Side-chain changes in a nanobody against a bacterial oxidase-domain protein

The target is a bacterial pyridoxamine 5'-phosphate oxidase N-terminal domain-containing protein, possibly represented here by a single domain.

Target sequence: MNLYELFQQPGLGVMATAAPDGSVNTAVYARPHLIDETTLVWGMTDGRTVRNIARNPHASFLFKAGTPGFSGVRLALELIRTEEEGEMLAHIKENAETLVGPGTGNAVTHAAWFRVVEVRPLI

The binder is a 117-residue nanobody, starting from: QLQLVESGGGLVQAGGSLRLSCTASGSHYIMGWFRQGPGKEREFVAYIRSNGGRTYYADSVKGRFTISRDNAKNTLYLQMNSLKSEDTAVYYCAADLISVHQWEKVWGKGTRVTVSS

A model of the two together, with the target as the first chain:
């Protein structure tokens, strides 16, 4: 199963990031927007994930498909850039308005673009 | 309020062709087609992104099906060629809504395709 097929399934996504001093953060994130086989985008609020990647471009994304067992993936990621405006961010803000509720799009401040450095199984 | 409306289903003989359409009530970044055959789970068929038209297909339909979209009309298409009896299913249009912490598929009501021998 490739990433396109995997991300069509429901499941749990967890983003791991670190500060320059090595302190680690994890947070629940939606599955990404797939740009191509190696380029992924997430929308982000102004929180610890955004602050970490601004100073340390390395991240890890774990996705566990909702089915029983250990279907899923671990992605090693490197930040390409963040965008504080533009079409992708506007799209993610609109999705938040629809999925979460009125006014929630304003909290989405960044679209973060990542390159997939390595794809590993969950176990 | 997001709405997806499929059309173009029908009865067709094996080896024939059929074109499905899906009209969306807005612009969406990722749209796709799924299908559910008799007694089977709903399965992925194809999807397409709005920017650049990048596509992906399930192995069972590669080379026979083509997904496309007309962004000006907010319309998604599935061209189905060389149809087989195993392609008999209800075909569903879907759009992915992906925010920061949450995502959801929005589904159309489906359009029936029956492939007879």
């Amino acid at each position: 199963m490739n990433l396109y097929e995997l991300f069509q399934q429901p499941g749990l996504g967890v983003m791991a990031t670190a500060a320059p001093d090595g302190s680690v953060n994890t947070a629940v994130y939606a599955r990404p927007h797939l740009i191509d086989e190696t380029t992924l985008v997430w929308g982000m609020t102004d929180g610890r994930t955004v602050r970490n990647i601004a100073r340390n471009p390395h991240a890890s994304f774990l996705f566990k498909a909702g089915t029983p067992g250990f279907s899923g993936v671990r992605l090693a990621l490197e930040l390409i850039r963040t965008e504080e405006e533009g079409e992708m961010l506007a799209h993610i803000k609109e999705n938040a308005e629809t999925l979460v509720g009125p006014g929630t799009g304003n909290a989405v401040t960044h679209a973060a673009w990542f390159r997939v450095v390595e794809v590993r199984p969950l176990i | 309020q997001l709405q997806l409306v499929e059309s173009g289903g029908g009865l067709v003989q094996a080896g024939g062709s059929l074109r499905l359409s899906c009209t969306a009530s807005g612009s969406h970044y990722i749209m796709g087609w799924f299908r559910q055959g008799p007694g089977k789970e709903r399965e992925f068929v194809a999807y397409i992104r709005s920017n650049g038209g990048r596509t992906y297909y399930a192995d069972s339909v590669k080379g026979r099906f083509t997904i496309s979209r007309d962004n000006a009309k907010n319309t998604l298409y599935l061209q189905m060629n060389s149809l087989k009896s195993e392609d008999t299913a209800v075909y569903y249009c879907a759009a992915d809504l992906i925010s920061v912490h949450q995502w959801e598929k929005v589904w159309g009501k489906g359009t029936r395709v029956t492939v007879s021998s």

The site on the target includes a loop from Tyr29 to Pro32, neighbouring strands, an early helix carrying Tyr4 and Gln8, and a helical stretch from Met88 to Val100. Numbering is sequential along each chain, with no antibody scheme, and CDR1 to CDR3 are the nanobody's binding loops. All structures and outcomes here are computed, and none is measured in an assay. Each round changes the best design so far and is compared with it, and changes carry forward only where stated.

Round 1. Problem: Binder His28 in CDR1 grazes target His91, while binder Trp103 in CDR3 rests against target Pro10, Ala30 and Arg31. With His28 to Asn and Trp103 to Ala, is predicted binding tightened or loosened? Solution: Tightened, by the look of it, and both changes carry forward. Asn28 remains marginal, and Ala103 keeps only target Arg31. Shedding bulk may help CDR3 settle, but neither change can be credited alone.

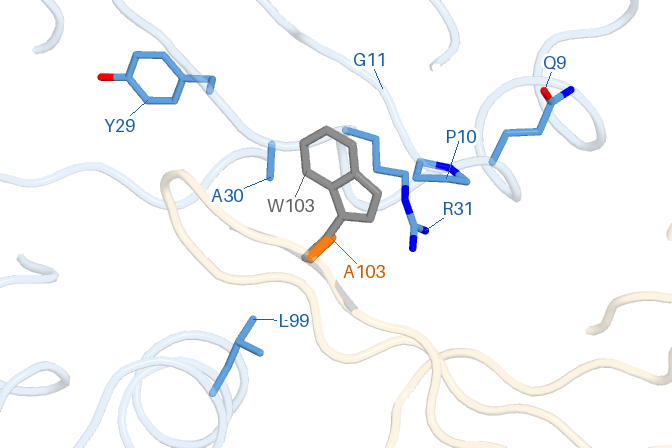
Trp103 to Ala near target Pro10, Ala30 and Arg31, with the old side chain gray, the new one orange and target residues blue. Each close-up shows one of several predicted models, with close polar atoms joined by dashes; only those that persist from model to model count as bonds in the text.

Round 2. Problem: Binder Asn28 only brushes target His91. Does Asn28 to Arg reduce the binder's predicted hold? Solution: No, the modelled hold becomes firmer, and the change is kept. Arg28 forms a salt bridge with target Glu94 and a hydrogen bond to target Thr98. Its length and positive charge probably suit this acidic spot on the helix.

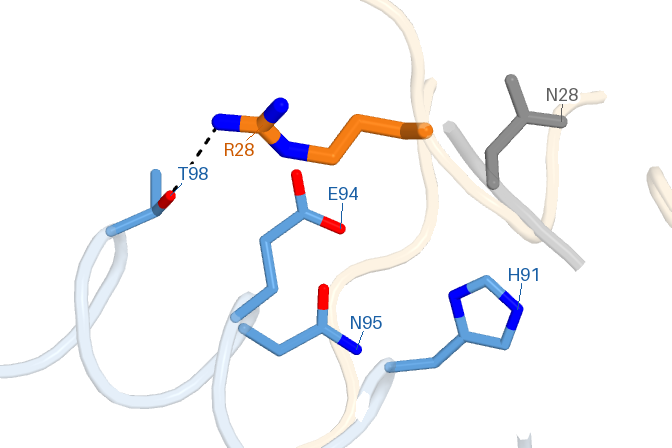
Asn28 to Arg beside target His91, Glu94, Asn95 and Thr98.

Round 3. Problem: In CDR3, binder Leu97 lies against target Asn95 and Thr98, and binder Gln102 skims target Ala30, Leu99 and Val100. Which direction does predicted affinity move with Leu97 to Val and Gln102 to Ile? Solution: Downward. Both new side chains meet target Leu99, but binder Arg28 loses its hydrogen bond to target Thr98. Branching close to the backbone may strain the loop, though either change could be responsible.

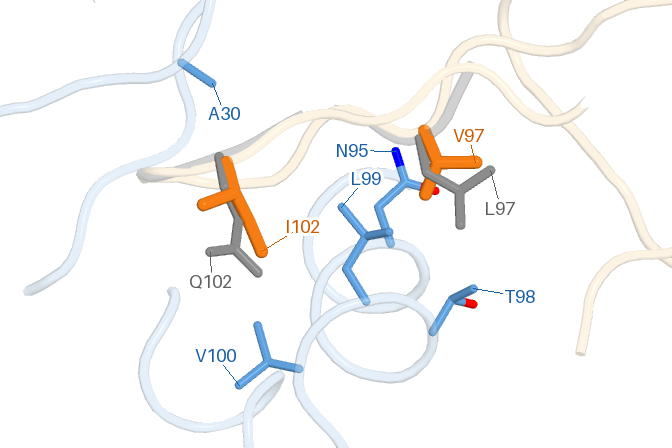
Leu97 to Val and Gln102 to Ile near target Asn95, Thr98 and Leu99.

Round 4. Problem: Binder Tyr29 in CDR1 nestles against target Met88 and His91. True or false: the Tyr29 to Lys variant is predicted to bind less tightly than the best design so far. Solution: True, far less tightly, and it cannot be placed on the target with confidence. A flexible, charged chain is probably a poor substitute for a ring against this helix.

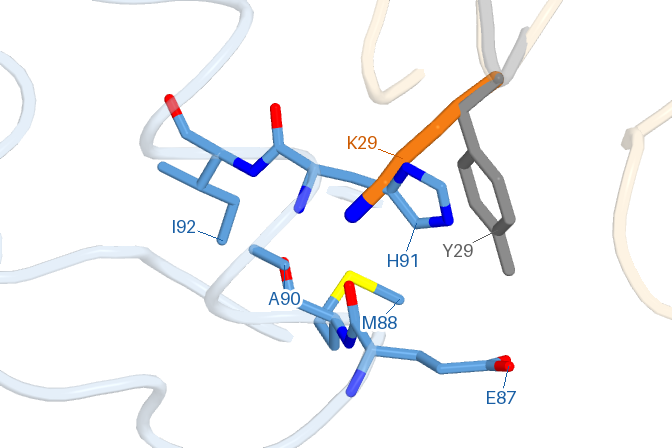
Tyr29 to Lys, laid onto the earlier design's pose, near target Met88 and His91.

Round 5. Problem: Binder Tyr29 again starts against target Met88 and His91. Will Tyr29 to Ser let the modelled binder engage more strongly? Solution: No, much less strongly in the prediction. Ser29 hardly reaches target His91, and binder Arg28 loses its links to target Glu94 and Thr98. The ring may both cover the helix and position its neighbour.

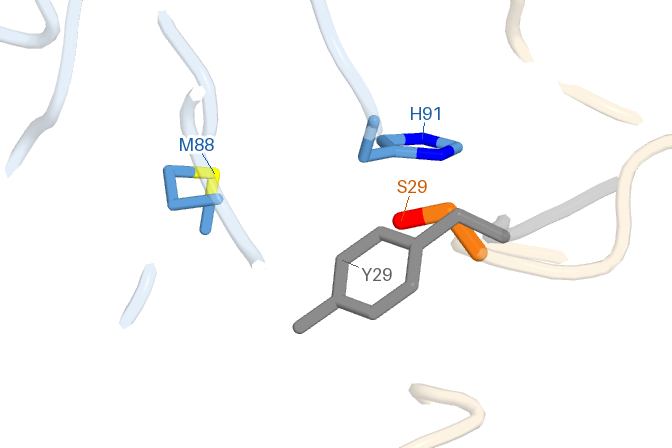
Tyr29 to Ser beside target Met88 and His91.

Round 6. Problem: Binder Tyr56, at the far edge of CDR2, hydrogen-bonds to target Asn2 and leans on target Tyr4. With Tyr56 to Arg, is computed binding tightened or loosened? Solution: Greatly loosened, it appears, with no reliable arrangement of the complex. Arginine can donate hydrogen bonds, but probably cannot reproduce the ring's fit against target Tyr4.

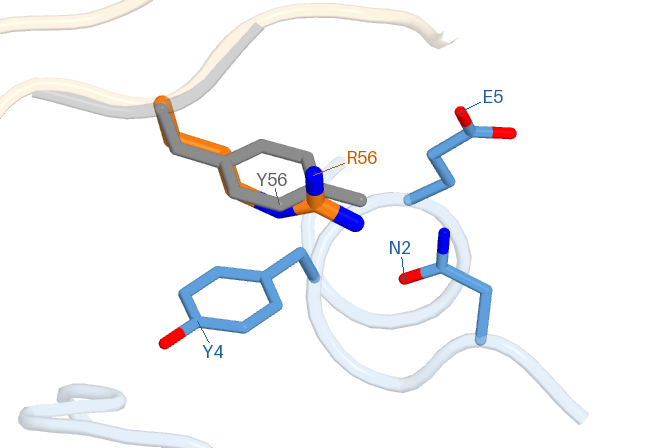
Tyr56 to Arg, laid onto the earlier design's pose, near target Asn2, Tyr4 and Glu5.

Round 7. Problem: Binder Asp96 in CDR3 forms a salt bridge with target Arg31. Does Asp96 to Glu reduce the predicted hold? Solution: Yes, the modelled hold is reduced. Glu96 keeps the bridge, but binder Arg28 and Tyr56 lose hydrogen bonds, even as binder Ile98 regains one. Accommodating the longer acid probably shifts the surrounding interface.

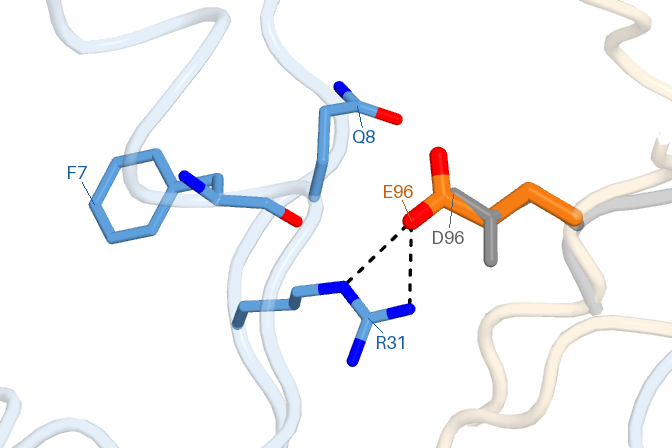
Asp96 to Glu near target Phe7, Gln8 and Arg31.

Round 8. Problem: Binder Ile30 in CDR1 lightly touches target His33 and His91. Which direction does predicted affinity move with Ile30 to Asp? Solution: Upward, and the change carries forward. Asp30 touches the same histidines just as lightly, but the surroundings rearrange. Binder Tyr29 leaves target Met88 and hydrogen-bonds to target Thr98, while binder Ile98 gains packing with target Arg31 and a backbone hydrogen bond to target His33. Binder Arg28 gives up its salt bridge and hydrogen bond. An acid may suit the histidines better than a hydrocarbon does.

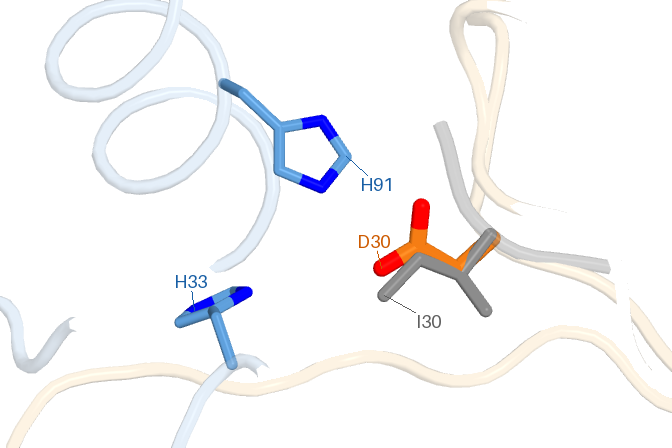
Ile30 to Asp near target His33 and His91.

Round 9. Problem: Binder Asp30 sits just within reach of target His33 and His91. True or false: the Asp30 to Ser variant is predicted to bind less tightly than the best design so far. Solution: True, by a wide margin. Ser30 makes no lasting target contact. Losing the charge may matter, although such faint contacts do not explain so large a drop.

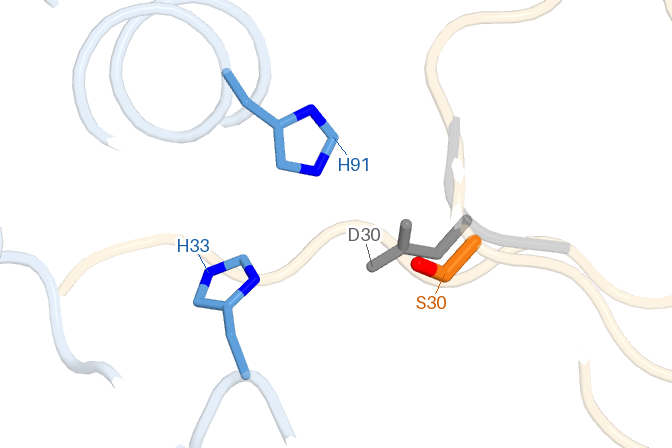
Asp30 to Ser near target His33 and His91.

Round 10. Problem: Binder Tyr47, in the framework before CDR2, rests on target Gln8. Will Tyr47 to Gln let the modelled binder engage more strongly? Solution: No, about as strongly in the prediction, so tyrosine stays. Gln47 hydrogen-bonds to target Gln8, and binder Ser50 gains a hydrogen bond to target His91. These polar contacts may offset the lost packing.

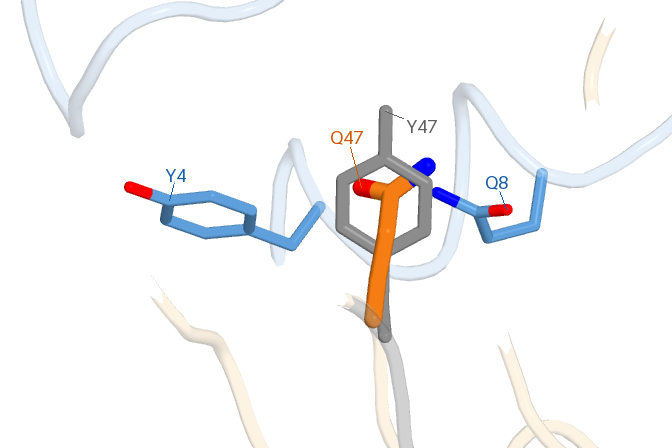
Tyr47 to Gln beside target Tyr4 and Gln8.

Round 11. Problem: Binder Tyr47 meets target Gln8, and binder His101 in CDR3 hydrogen-bonds to the backbone of target Val28. With Tyr47 to His and His101 to Leu, is predicted binding tightened or loosened? Solution: Sharply loosened, by the look of it, and the binder's placement becomes uncertain. Leucine's side chain cannot hydrogen-bond, which makes it a plausible cause, but neither change is tested alone.

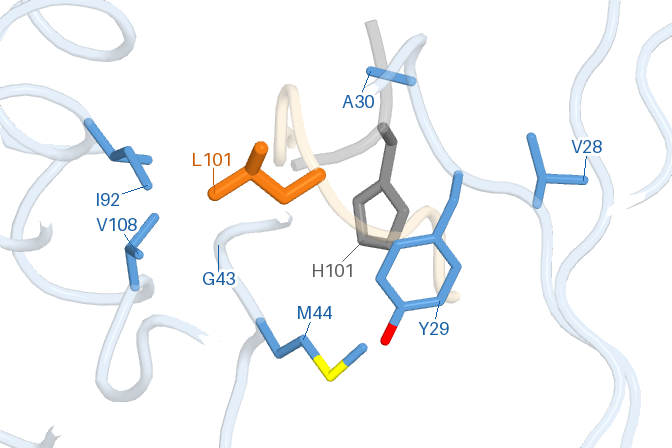
His101 to Leu near target Val28, Tyr29, Ala30 and Met44.

Round 12. Problem: Binder Arg49 in CDR2 skims target His33, Leu34, Ile35 and Met88. Binder Ile98 lies along target Arg31, Pro32 and His33, its backbone hydrogen-bonding to target His33 and Asn95. Do Arg49 to Thr and Ile98 to Leu reduce the predicted hold? Solution: Yes, greatly. Thr49 only grazes target Leu34. Leu98 keeps the packing but loses the bond to target His33, and binder Tyr29 loses its bond to target Thr98. Side-chain shape may set the backbone's alignment here, though the two changes cannot be separated.

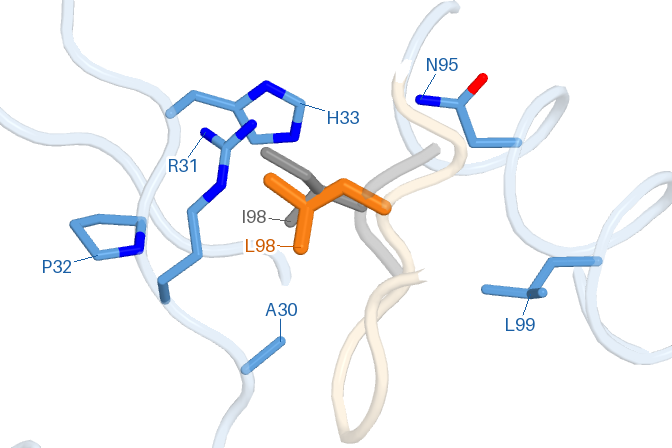
Ile98 to Leu beside target Arg31, Pro32, His33 and Asn95.

Round 13. Problem: Binder Asp30 brushes target His33 and His91, and binder Arg49 brushes the target's His33 to Ile35 strand and Met88. Which direction does computed affinity move with Asp30 to Gln and Arg49 to Gly? Solution: Downward. Gln30 settles against target His33, Gly49 has no persistent contact, and binder Tyr29, Leu97 and Ile98 all lose interactions. The missing charges or glycine's flexibility could be responsible.

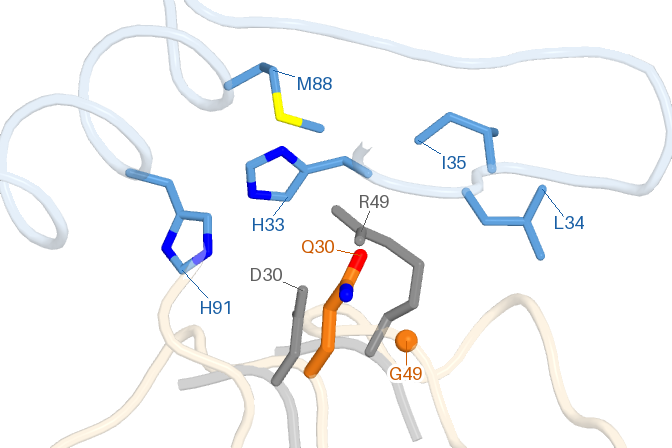
Asp30 to Gln and Arg49 to Gly near target His33, Leu34, Ile35 and His91.

Round 14. Problem: Binder Asp96 pairs with target Arg31. True or false: the Asp96 to Trp variant is expected to bind less tightly than the best design so far. Solution: True, far less tightly, and no dependable model of the complex emerges. Tryptophan cannot form the salt bridge and probably crowds a position where even glutamate is disfavored.

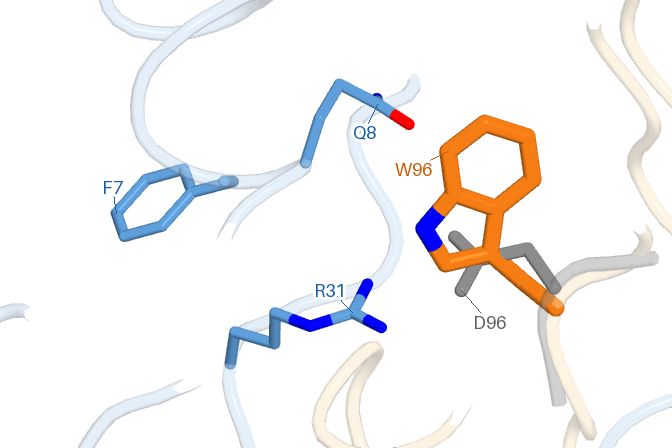
Asp96 to Trp, laid onto the earlier design's pose, near target Phe7, Gln8 and Arg31.

Round 15. Problem: Binder Leu97 presses against target Thr98 and Leu99, and binder Ser99 against target Ala96. Will Leu97 to Val and Ser99 to Gly let the modelled binder engage more strongly? Solution: No, much less strongly in the prediction, with no trustworthy placement. Trimming both side chains may weaken the packing on the helix and loosen CDR3, but their individual shares are unknown.

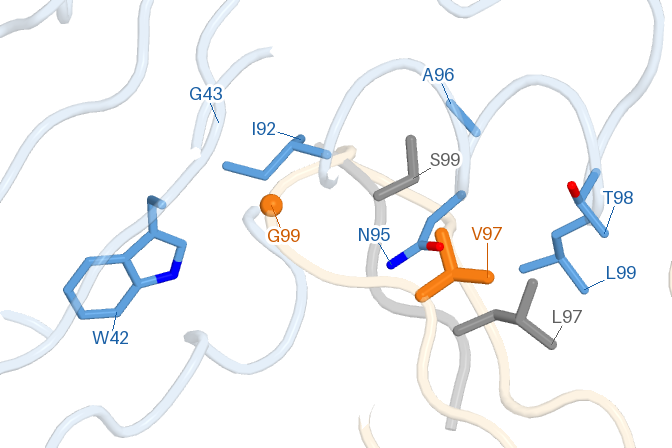
Leu97 to Val and Ser99 to Gly near target Ala96, Thr98 and Leu99.

Round 16. Problem: Binder Ser50 in CDR2 scarcely reaches target His91. With Ser50 to Ile, is predicted binding tightened or loosened? Solution: Seemingly neither, so serine stays. Ile50 rests against target His91, and binder Arg54 gains a hydrogen bond to the backbone of target Ile35. These additions may be too peripheral to matter.

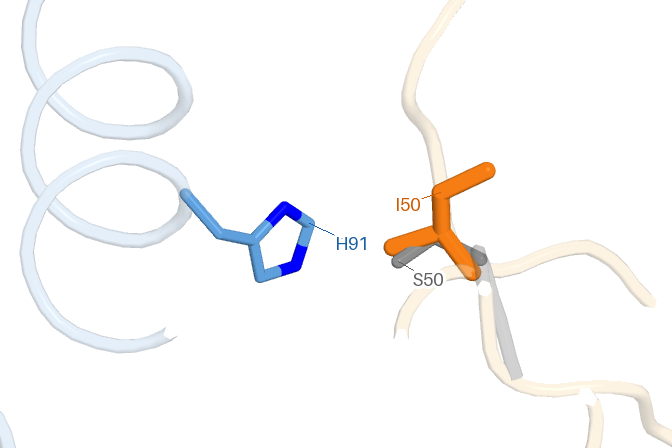
Ser50 to Ile beside target His91.

Round 17. Problem: Binder Asp30 makes glancing contact with target His33 and His91, as binder Arg49 does with target His33, Leu34, Ile35 and Met88. Do Asp30 to Ile and Arg49 to Asp reduce the predicted hold? Solution: Yes, the modelled hold is reduced. Ile30 still grazes the histidines, Asp49 finds no stable partner, and binder Tyr29 loses its hydrogen bond to target Thr98. Undoing round 8 could account for the decline, leaving the role of Asp49 unclear.

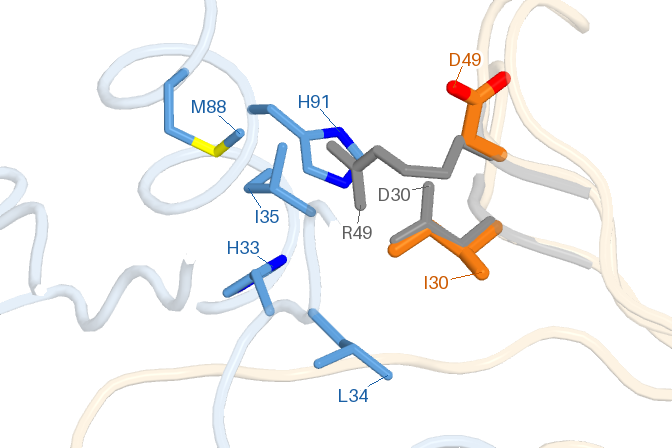
Asp30 to Ile and Arg49 to Asp near target His33, Ile35, Met88 and His91.

Round 18. Problem: Binder Tyr29 both leans on and hydrogen-bonds to target Thr98. Which direction does predicted affinity move with Tyr29 to Asn? Solution: Downward. Asn29 bonds to target Asn95 instead, while binder Ile98 and Gln102 lose packing contacts. A small polar group apparently cannot replace the ring's reach and surface.

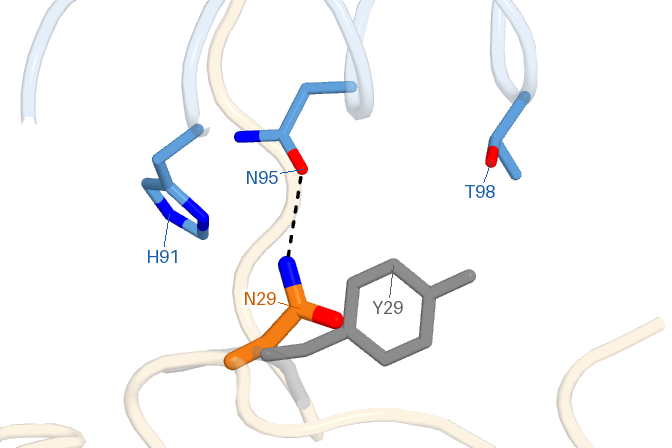
Tyr29 to Asn near target His91, Asn95 and Thr98.

Round 19. Problem: Binder Arg28 now only brushes target His91. True or false: the Arg28 to Leu variant is predicted to bind less tightly than the best design so far. Solution: True, far less tightly, even though the backbone of Leu28 hydrogen-bonds to target His91. The contacts do not explain this. Arginine may offer a longer-range attraction to target Glu94 that leucine lacks.

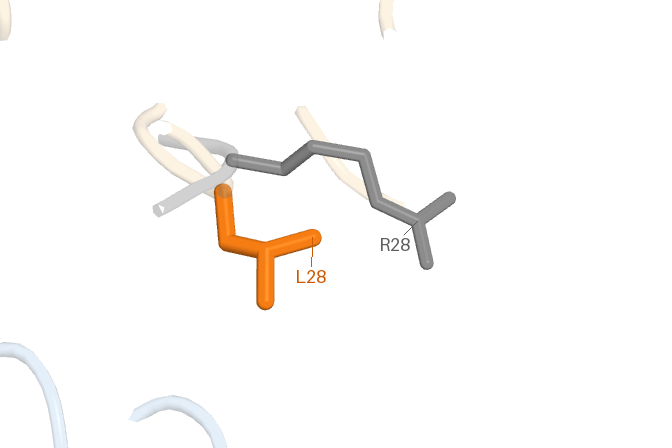
Arg28 to Leu, with no target residue close enough to be drawn.

The best design overall comes from round 8. It differs from the start by His28 to Arg, Ile30 to Asp and Trp103 to Ala, and is predicted to bind far better, with a confidently modelled interface.

Final sequence: QLQLVESGGGLVQAGGSLRLSCTASGSRYDMGWFRQGPGKEREFVAYIRSNGGRTYYADSVKGRFTISRDNAKNTLYLQMNSLKSEDTAVYYCAADLISVHQAEKVWGKGTRVTVSS

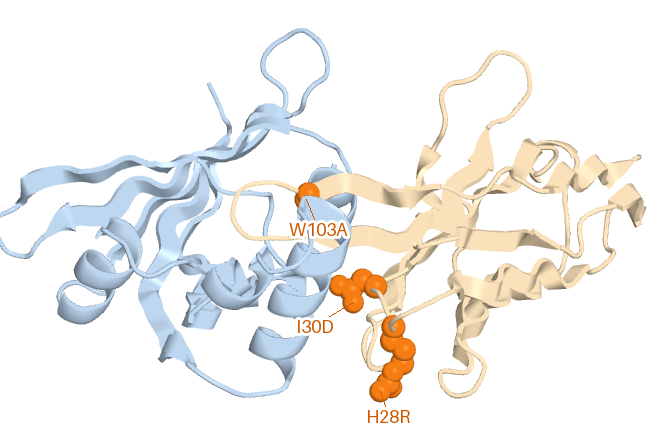
The whole final complex, with the target pale blue, the binder pale orange and side chains that differ from the start as orange spheres.

The predictions favor a binder whose CDR3 fits closely against both the target's Arg31 loop and its Asn95 helix. A short acid at binder position 96 pairs with target Arg31. Hydrophobic binder Leu97, Ile98 and Val100 supply packing, the last against target Tyr29, Gly43, Met44 and Val108, while binder Ser99 meets the helix and binder His101 bonds to the target backbone. None of these five is changed alone, so their individual requirements are less certain. A small residue is acceptable at binder position 103.

Elsewhere on the binder, the predictions favor arginine at 28, aspartate at 30 and tyrosine at 29 and 56, and they tolerate glutamine at 47 or isoleucine at 50. They argue against lengthening or enlarging residue 96, replacing the rings at 29 and 56 with the polar or charged side chains tried here, and assuming that a charged residue is dispensable because its contacts look faint.